Designing a minibinder against a Streptomyces arabinose-binding domain protein

We start from a helical minibinder of 93 residues, which lays its first two helices against the target and adds a touch from the third. Here is its sequence: SKEKKQEEELYIIKNIVVEKVKDIYAKEYGKSEKEKKNLEKYGDIAWIKGYKIVKKEQGGKIDYSKVESKEFENLLVKHALKELEKIMKEANQ

The target is an alpha-L-arabinofuranosidase B arabinose-binding domain-containing protein from Streptomyces, possibly just one domain of it: MPDLSLSSNNFPDFYVIERVGDVDIAKIETDIDRGNATFGWSGLQLDFGETGQLQRAVAPLGFYLRIDPLDGFRVHGKFYTAIVDAAVKAEVLEESTFVLERAEIDPEQVSFHSVKFPDRFLRHRNFQLFAEPVSTPADLQDACFRIAAPLAQGR

The predicted pose of the binder on its target:
């Protein structure tokens, strides 16, 4: 499971960060921020076309980045490993699953294409993370991320 | 560090509040199989929404000297429970 951080291509000093349930992009200023912005990709490799989940790689562990359709497709950190009911766990897993793709606006960078909601991609909007359809050049810029080295040591 | 301890304490309180709010909801409104599943899926989302309200009411900052207080916990439970009720109404439709 490769560890990584994700910066916004159009706001490159801003990284995807999960903080007490909210998933945003933010400047990284503290060791806590570095931990909150360090994720693991559940696939074996970071290869285009592969499916996987983004999960916290630094404590607290067991949180996946999940699309919430009841909250306007806002991305939240969902405590996945605590889910007991198998049907709920499968549904949450699907809502947390993405295809890793070349970003349309910059094919050297990446986008995250939702499996559950196949017309939607991870994007930032007002510095918050959502899954939305992307069609305009501005939308495509917001959905383009740079894979970078993990900002903290996992555990 | 002081910031690391404060962040860890927020996650502890989150877990306490989420479990308490789910328990209160189940006792007050019902324990059907559908409701149990929805509580498991959405309980922590109710926390996220309630926490933002509490933070906003306190001027956008958390007073970390009071984070362990029963008063702060009760305030979080109050707002998270209200948000859970809204979410459960939509989820049960």
């Amino acid at each position: 499971m490769p560890d990584l951080s994700l910066s916004s291509n159009n706001f490159p000093d801003f990284y995807v960060i999960e903080r007490v349930g909210d998933v945003d992009i933010a400047k990284i200023e503290t060791d806590i921020d570095r931990g909150n912005a360090t994720f693991g990709w559940s696939g074996l490799q970071l290869d285009f076309g592969e499916t996987g989940q983004l999960q916290r790689a630094v404590a607290p562990l067991g949180f996946y980045l999940r699309i919430d359709p009841l909250d306007g497709f806002r991305v939240h950190g969902k405590f996945y490993t605590a889910i007991v009911d198998a049907a709920v766990k499968a549904e949450v897993l699907e809502e947390s699953t993405f295809v890793l793709e070349r970003a349309e606006i910059d094919p050297e960078q990446v986008s995250f294409h939702s499996v559950k909601f196949p017309d939607r991609f991870l994007r930032h909007r007002n510095f918050q993370l959502f899954a939305e359809p992307v069609s305009t050049p501005a939308d495509l810029q917001d959905a383009c991320f740079r894979i970078a080295a993990p900002l903290a040591q996992g555990r | 560090s002081k910031e690391k301890k404060q962040e860890e304490e927020l996650y502890i309180i989150k877990n306490i509040v989420v479990e308490k709010v789910k328990d209160i909801y189940a006792k007050e409104y019902g324990k059907s199989e559908k409701e149990k599943k929805n509580l498991e899926k959405y309980g922590d989302i109710a926390w996220i929404k309630g926490y933002k309200i509490v933070k906003k009411e306190q001027g956008g900052k958390i007073d970390y000297s009071k984070v362990e207080s029963k008063e702060f916990e009760n305030l979080l439970v109050k707002h998270a429970l209200k948000e859970l009720e809204k979410i459960m109404k939509e989820a049960n439709q």

Every structure and effect you will meet here is predicted, and none rests on a binding measurement.

On binder helix 1, K4 and E7 lie against target I32, while Y11 reaches target E18, V20 and P60. On helix 2, E40 hydrogen-bonds to the backbone of target V84 and D85, W47 rests on target V20, and K41, D44, K49 and K52 form salt bridges. Each variant is built on the running best, which for now is this design.

1. We begin with E to Y at position 7, in binder helix 1, and predicted binding is improved. The glutamate simply rests on target I32. The tyrosine keeps that contact, lies against target N36, and hydrogen-bonds to N36 and the V20 backbone. A ring with a polar tip seems to suit this partly greasy, partly polar patch. The gain may be shared, since this variant also carries I to Q at position 45.

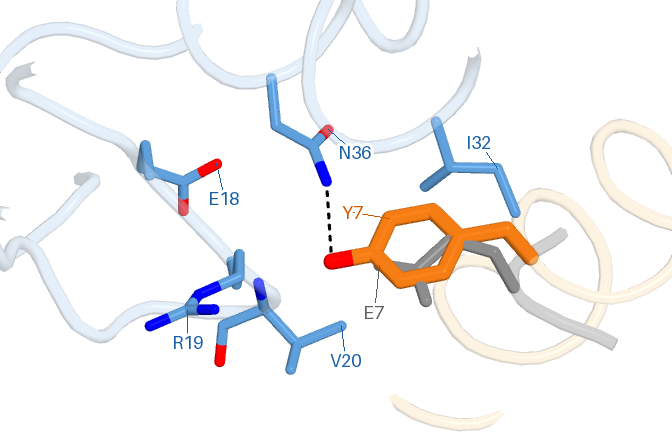
E to Y at position 7 beside target E18, V20, I32 and N36, with the old side chain gray, the new one orange and the target's residues blue. The close-ups each come from a single predicted structure, whose polar contacts are dashed; the text goes by what most predictions agree on, which may be fewer bonds.

2. Next come K to I at position 4 and E to L at position 8, and predicted binding is essentially unchanged. Binder I4 grazes target D31 and I32, much as the lysine grazes I32. L8 brushes target A59 and P60, where the glutamate has no lasting partner. These hydrophobic groups probably bury too little surface to matter. The running best remains variant 1, with Y7 and Q45, a helix 2 residue that leans on target H76 just as the original isoleucine does.

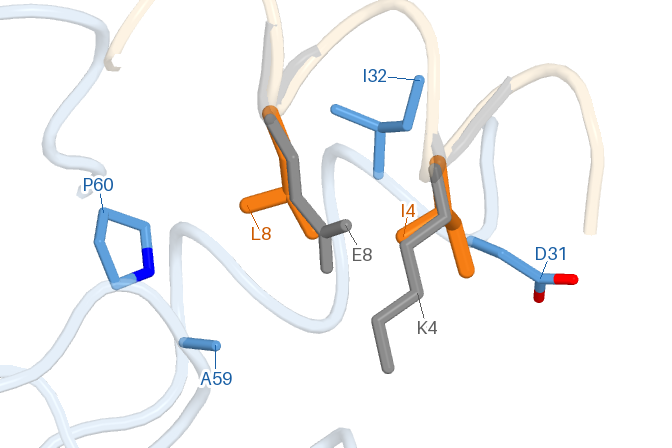
K to I at position 4 and E to L at position 8, with target D31, I32, A59 and P60.

3. With E to D at position 40, in helix 2, computed binding goes down. Aspartate keeps the charge, the packing against target I83 and V84, and the hydrogen bonds to the V84 and D85 backbone. However, its own backbone lets go of target K78, and binder W47 loses its hydrogen bond to target V20. Perhaps the helix has to shift so that the shorter side chain can reach the loop. We keep E40.

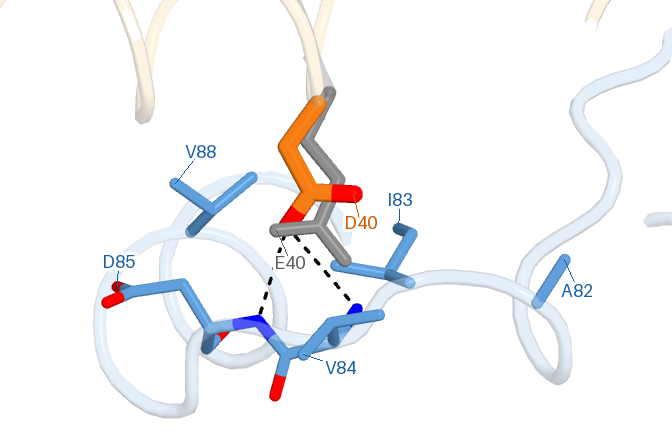
E to D at position 40, with target I83, V84, D85 and V88.

4. Changing N to D at position 38, also in helix 2, makes predicted binding weaker. Neither residue holds a contact with the target. Elsewhere, binder K41 gains packing against target R66, and binder D44 gains a hydrogen bond to the backbone of target F79, so the contacts do not explain the loss. N38 stays.

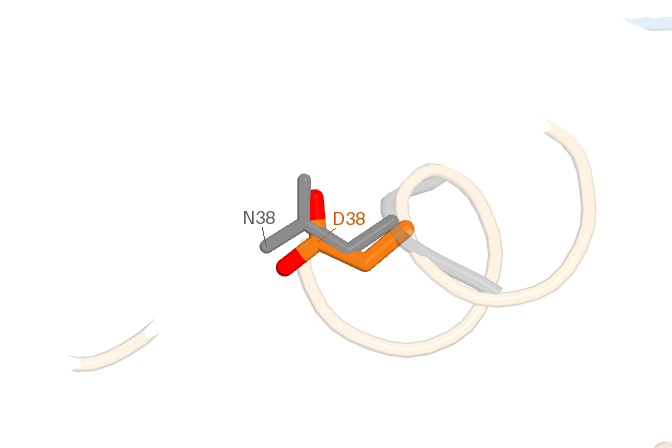
N to D at position 38, with no target residue near enough to draw.

5. This variant combines K to I at position 4, E to L at position 8, N to E at position 15 and E to L at position 68. Predicted affinity increases. Binder E15 settles against target F79, which the asparagine does not, and binder Y11 gains a hydrogen bond to target R56. I4 and L8 still only skim the surface, and loop position 68 has no partner before or after. Since the first two changes are neutral in variant 2, E15 is a plausible contributor, though it is not tested alone. All four enter the running best.

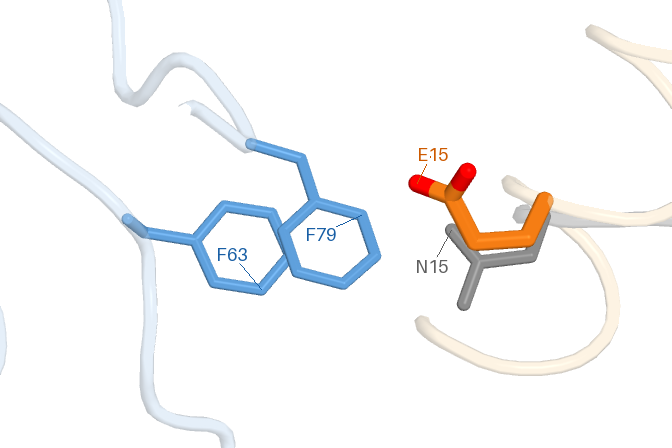
N to E at position 15, with target F63 and F79.

6. Now take Y to E at position 7, E to K at position 15, Y to V at position 51 and A to M at position 91. The predicted effect is strongly negative. The binder can no longer be placed reliably, so we have no new contacts to read. The old ones include Y7 on target I32 and N36, E15 on target F79, Y51 on target V20, and A91 faintly on target L70. Disturbing these together may be too much, and we keep none of the changes.

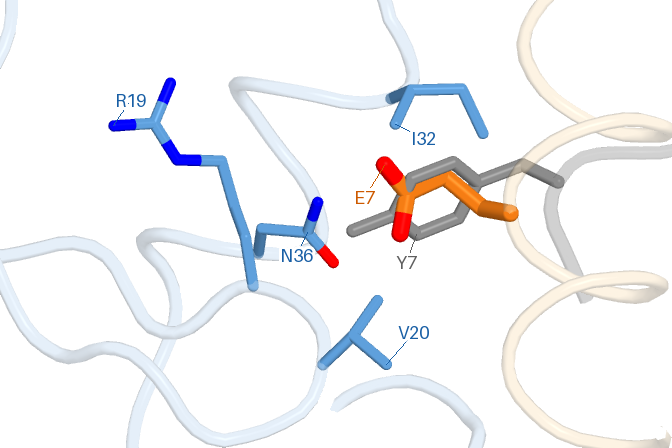
Y to E at position 7, with target R19, V20, I32 and N36.

7. For I to V at position 48 with Y to L at position 51, both in helix 2, predicted binding is reduced. Valine meets target G21 and H76 as isoleucine does, but leucine gives up the tyrosine's contact with target V20. Binder Y11 also loses its bond to target R56. Although binder Y7 and W47 gain packing on V20, the smaller side chains may fill this area less well. The running best stands.

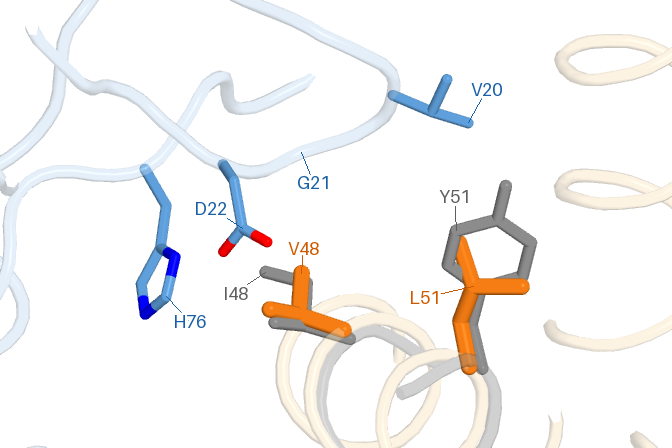
I to V at position 48 and Y to L at position 51, with target V20, G21, D22 and H76.

8. We pair I to M at position 4 with E to L at position 40, and predicted affinity decreases. Methionine sits more firmly on target I32. Leucine keeps the backbone bond to target K78, but its side chain cannot accept hydrogen bonds, and the hold on target I83, V84 and D85 disappears. That is the likely cost, along with binder Y11 releasing target R56 and binder Y51 leaving target V20. Neither change is kept.

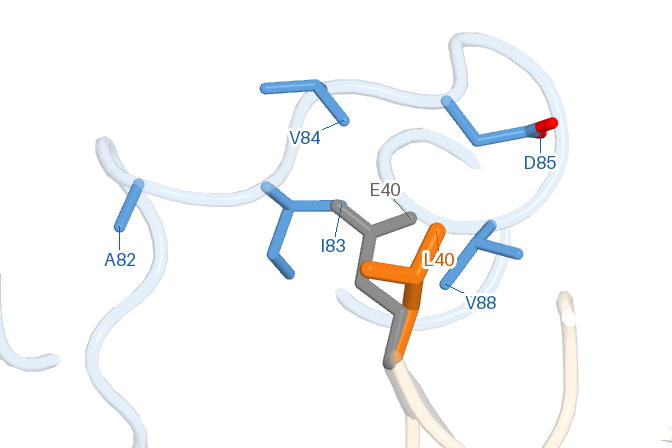
E to L at position 40, with target I83, V84, D85 and V88.

9. With E to N at position 9, in helix 1, computed binding goes up. Neither side chain has a steady partner on the target, so the contacts offer no explanation. Removing a negative charge might act indirectly. N9 joins the running best.

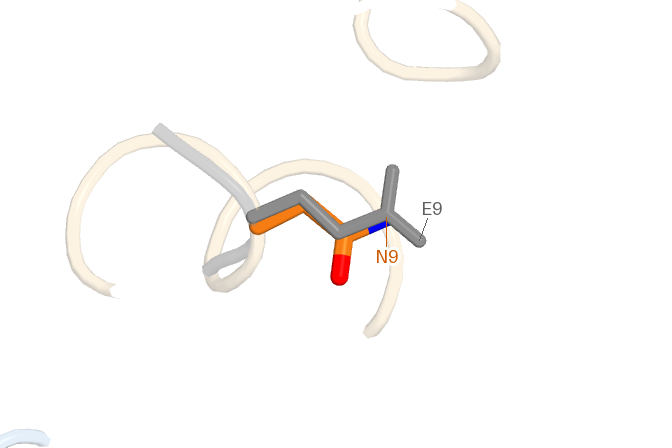
E to N at position 9, with no target residue near enough to draw.

10. We try Y to R at position 7 alone, and predicted binding is much weaker. Arginine still lies on target I32, but the packing and hydrogen bond with target N36 are gone. Binder E15 also leaves target F79, and binder Q45 leaves target D71. This single change suggests that the tyrosine helps seat the whole binder in a way a flexible, charged chain cannot. Y7 stays.

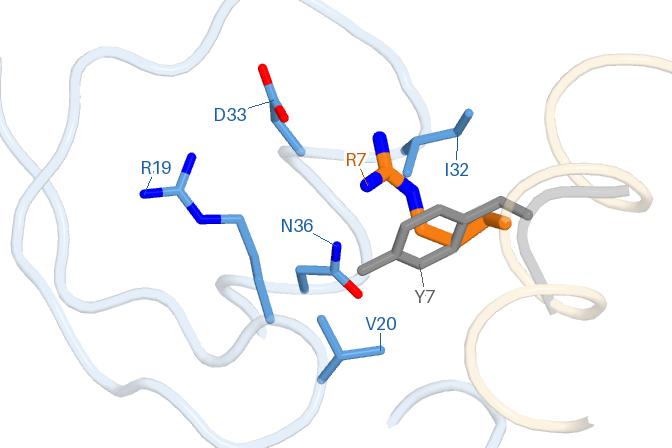
Y to R at position 7, with target V20, I32, D33 and N36.

11. Here we have Y to W at position 11, K to I at position 14, E to S at position 15 and E to S at position 40. The predicted effect is negative. Tryptophan still covers target V20, P60 and F63, but lacks the tyrosine's hydrogen bonds to target E18, R56 and the V20 backbone. Binder position 14 makes only light contact either way. S15 loses target F79, and S40 loses the target loop from I83 to D85, probably because serine is too short. We cannot separate these costs, and the variant is set aside.

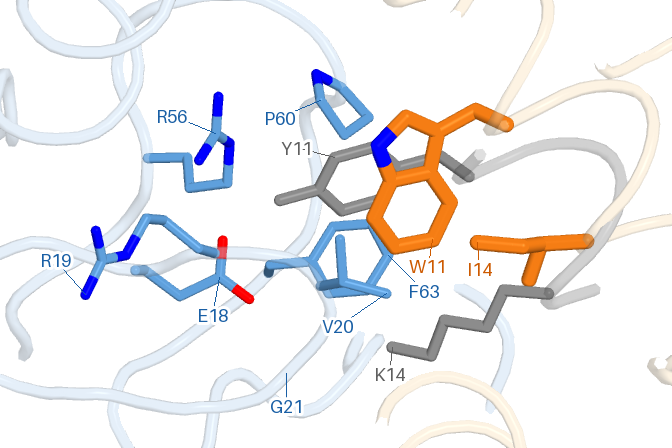
Y to W at position 11 and K to I at position 14, with target E18, V20, R56, P60 and F63.

12. Consider Y to V at position 7, L to Q at position 8, K to L at position 41 and Y to L at position 51. Predicted affinity decreases sharply. Binder L41 still touches target V88 and E91, and it removes a positive charge near target R66, but it forfeits the salt bridges to target E91 and E95. V7 misses target N36, Q8 and L51 have no steady partners, and E40 slips off the target loop. The lost polar contacts plausibly outweigh the small gains elsewhere. Nothing carries forward.

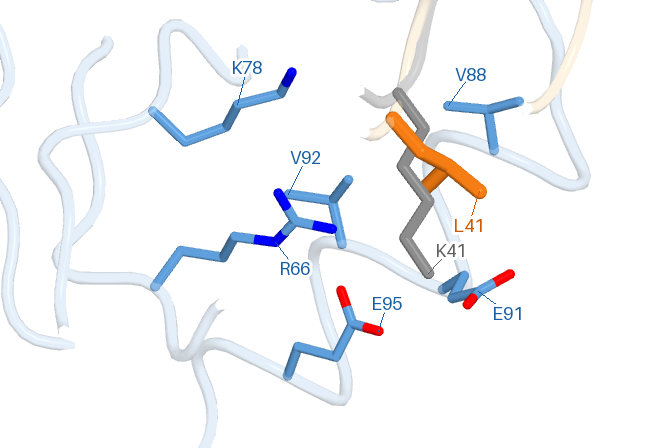
K to L at position 41, with target R66, K78, V88, E91 and E95.

13. After W to F at position 47, in helix 2, predicted binding is about the same. Phenylalanine rests on target V20 without the tryptophan's hydrogen bond to its backbone. Binder Y51 leaves V20, while binder Q45 gains a hydrogen bond to target D68. Aromatic packing may be enough here, or the gains and losses may cancel. The running best keeps W47.

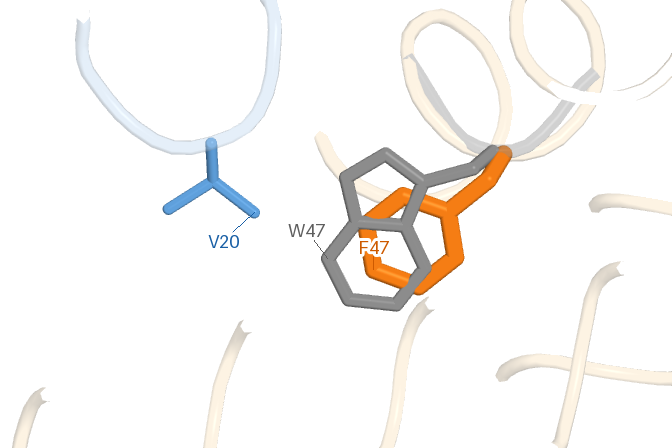
W to F at position 47, with target V20.

14. We combine Y to F at position 7, L to K at position 8, K to G at position 41 and K to F at position 49. Computed binding goes down steeply, and no dependable arrangement of the complex emerges. Chemically, F7 lacks a hydroxyl to offer target N36, G41 cannot pair with target E91 and E95, and F49 cannot pair with target D71. Glycine may also loosen helix 2. Any of these could contribute, and the variant is dropped.

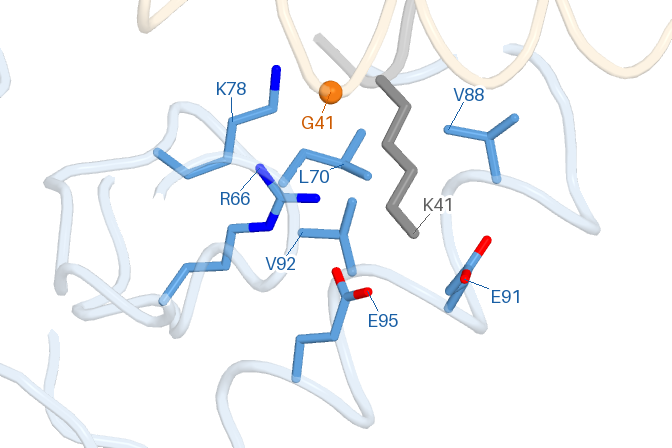
K to G at position 41, with target R66, K78, V88, E91 and E95.

15. With Y to I at position 7 and Y to L at position 42, predicted binding is greatly reduced. Leucine keeps the contact with target L70, whereas isoleucine holds target I32 but loses N36. Binder L8 presses closer to target A59 and P60, yet binder K37 and E40 lose part of their hold on the target loop from I83 to D85. Variant 10 makes position 7 the likelier cause, though position 42 may share it. The running best stands.

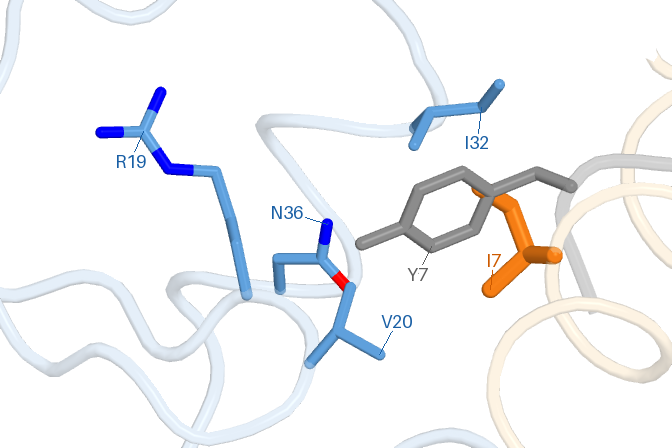
Y to I at position 7, with target R19, V20, I32 and N36.

The overall best is variant 9, which differs from the start by I4, Y7, L8, N9, E15, Q45 and L68. Its predicted binding is much stronger than the starting design's, and its interface is modelled with confidence. Here is its sequence: SKEIKQYLNLYIIKEIVVEKVKDIYAKEYGKSEKEKKNLEKYGDQAWIKGYKIVKKEQGGKIDYSKVLSKEFENLLVKHALKELEKIMKEANQ

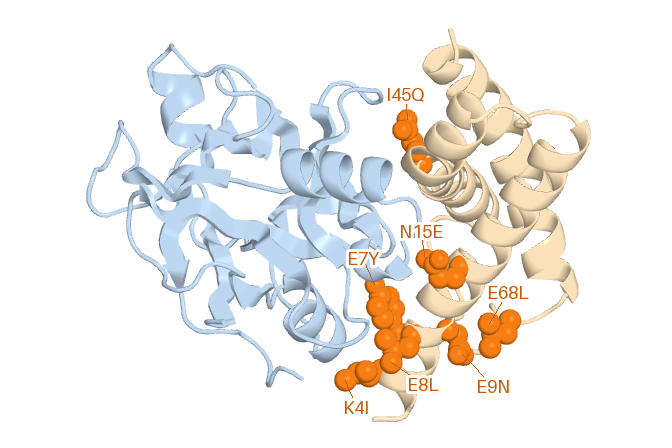
The whole final complex, with the target pale blue, the binder pale orange and the side chains that differ from the start as orange spheres.

So what does this target want? On binder helix 1, the predictions most clearly favor tyrosine at position 7, spanning target I32 and N36. Every variant that replaces it has far weaker predicted binding. On evidence from combined changes, they also favor tyrosine at position 11, bonding to target E18, V20 and R56, and glutamate at position 15, against target F79.

On helix 2, they favor glutamate at position 40, with the reach and charge to meet the backbone of target V84 and D85, and probably lysine at position 41, facing target E91 and E95. Around target V20, position 47 accepts tryptophan or phenylalanine, while position 51 seems to prefer tyrosine. The predictions argue against shorter or hydrophobic residues at position 40, and generally against trading this polar network for packing alone. Away from direct contact, they prefer asparagine to the acidic residues tried at positions 9 and 38, for reasons the contacts do not reveal.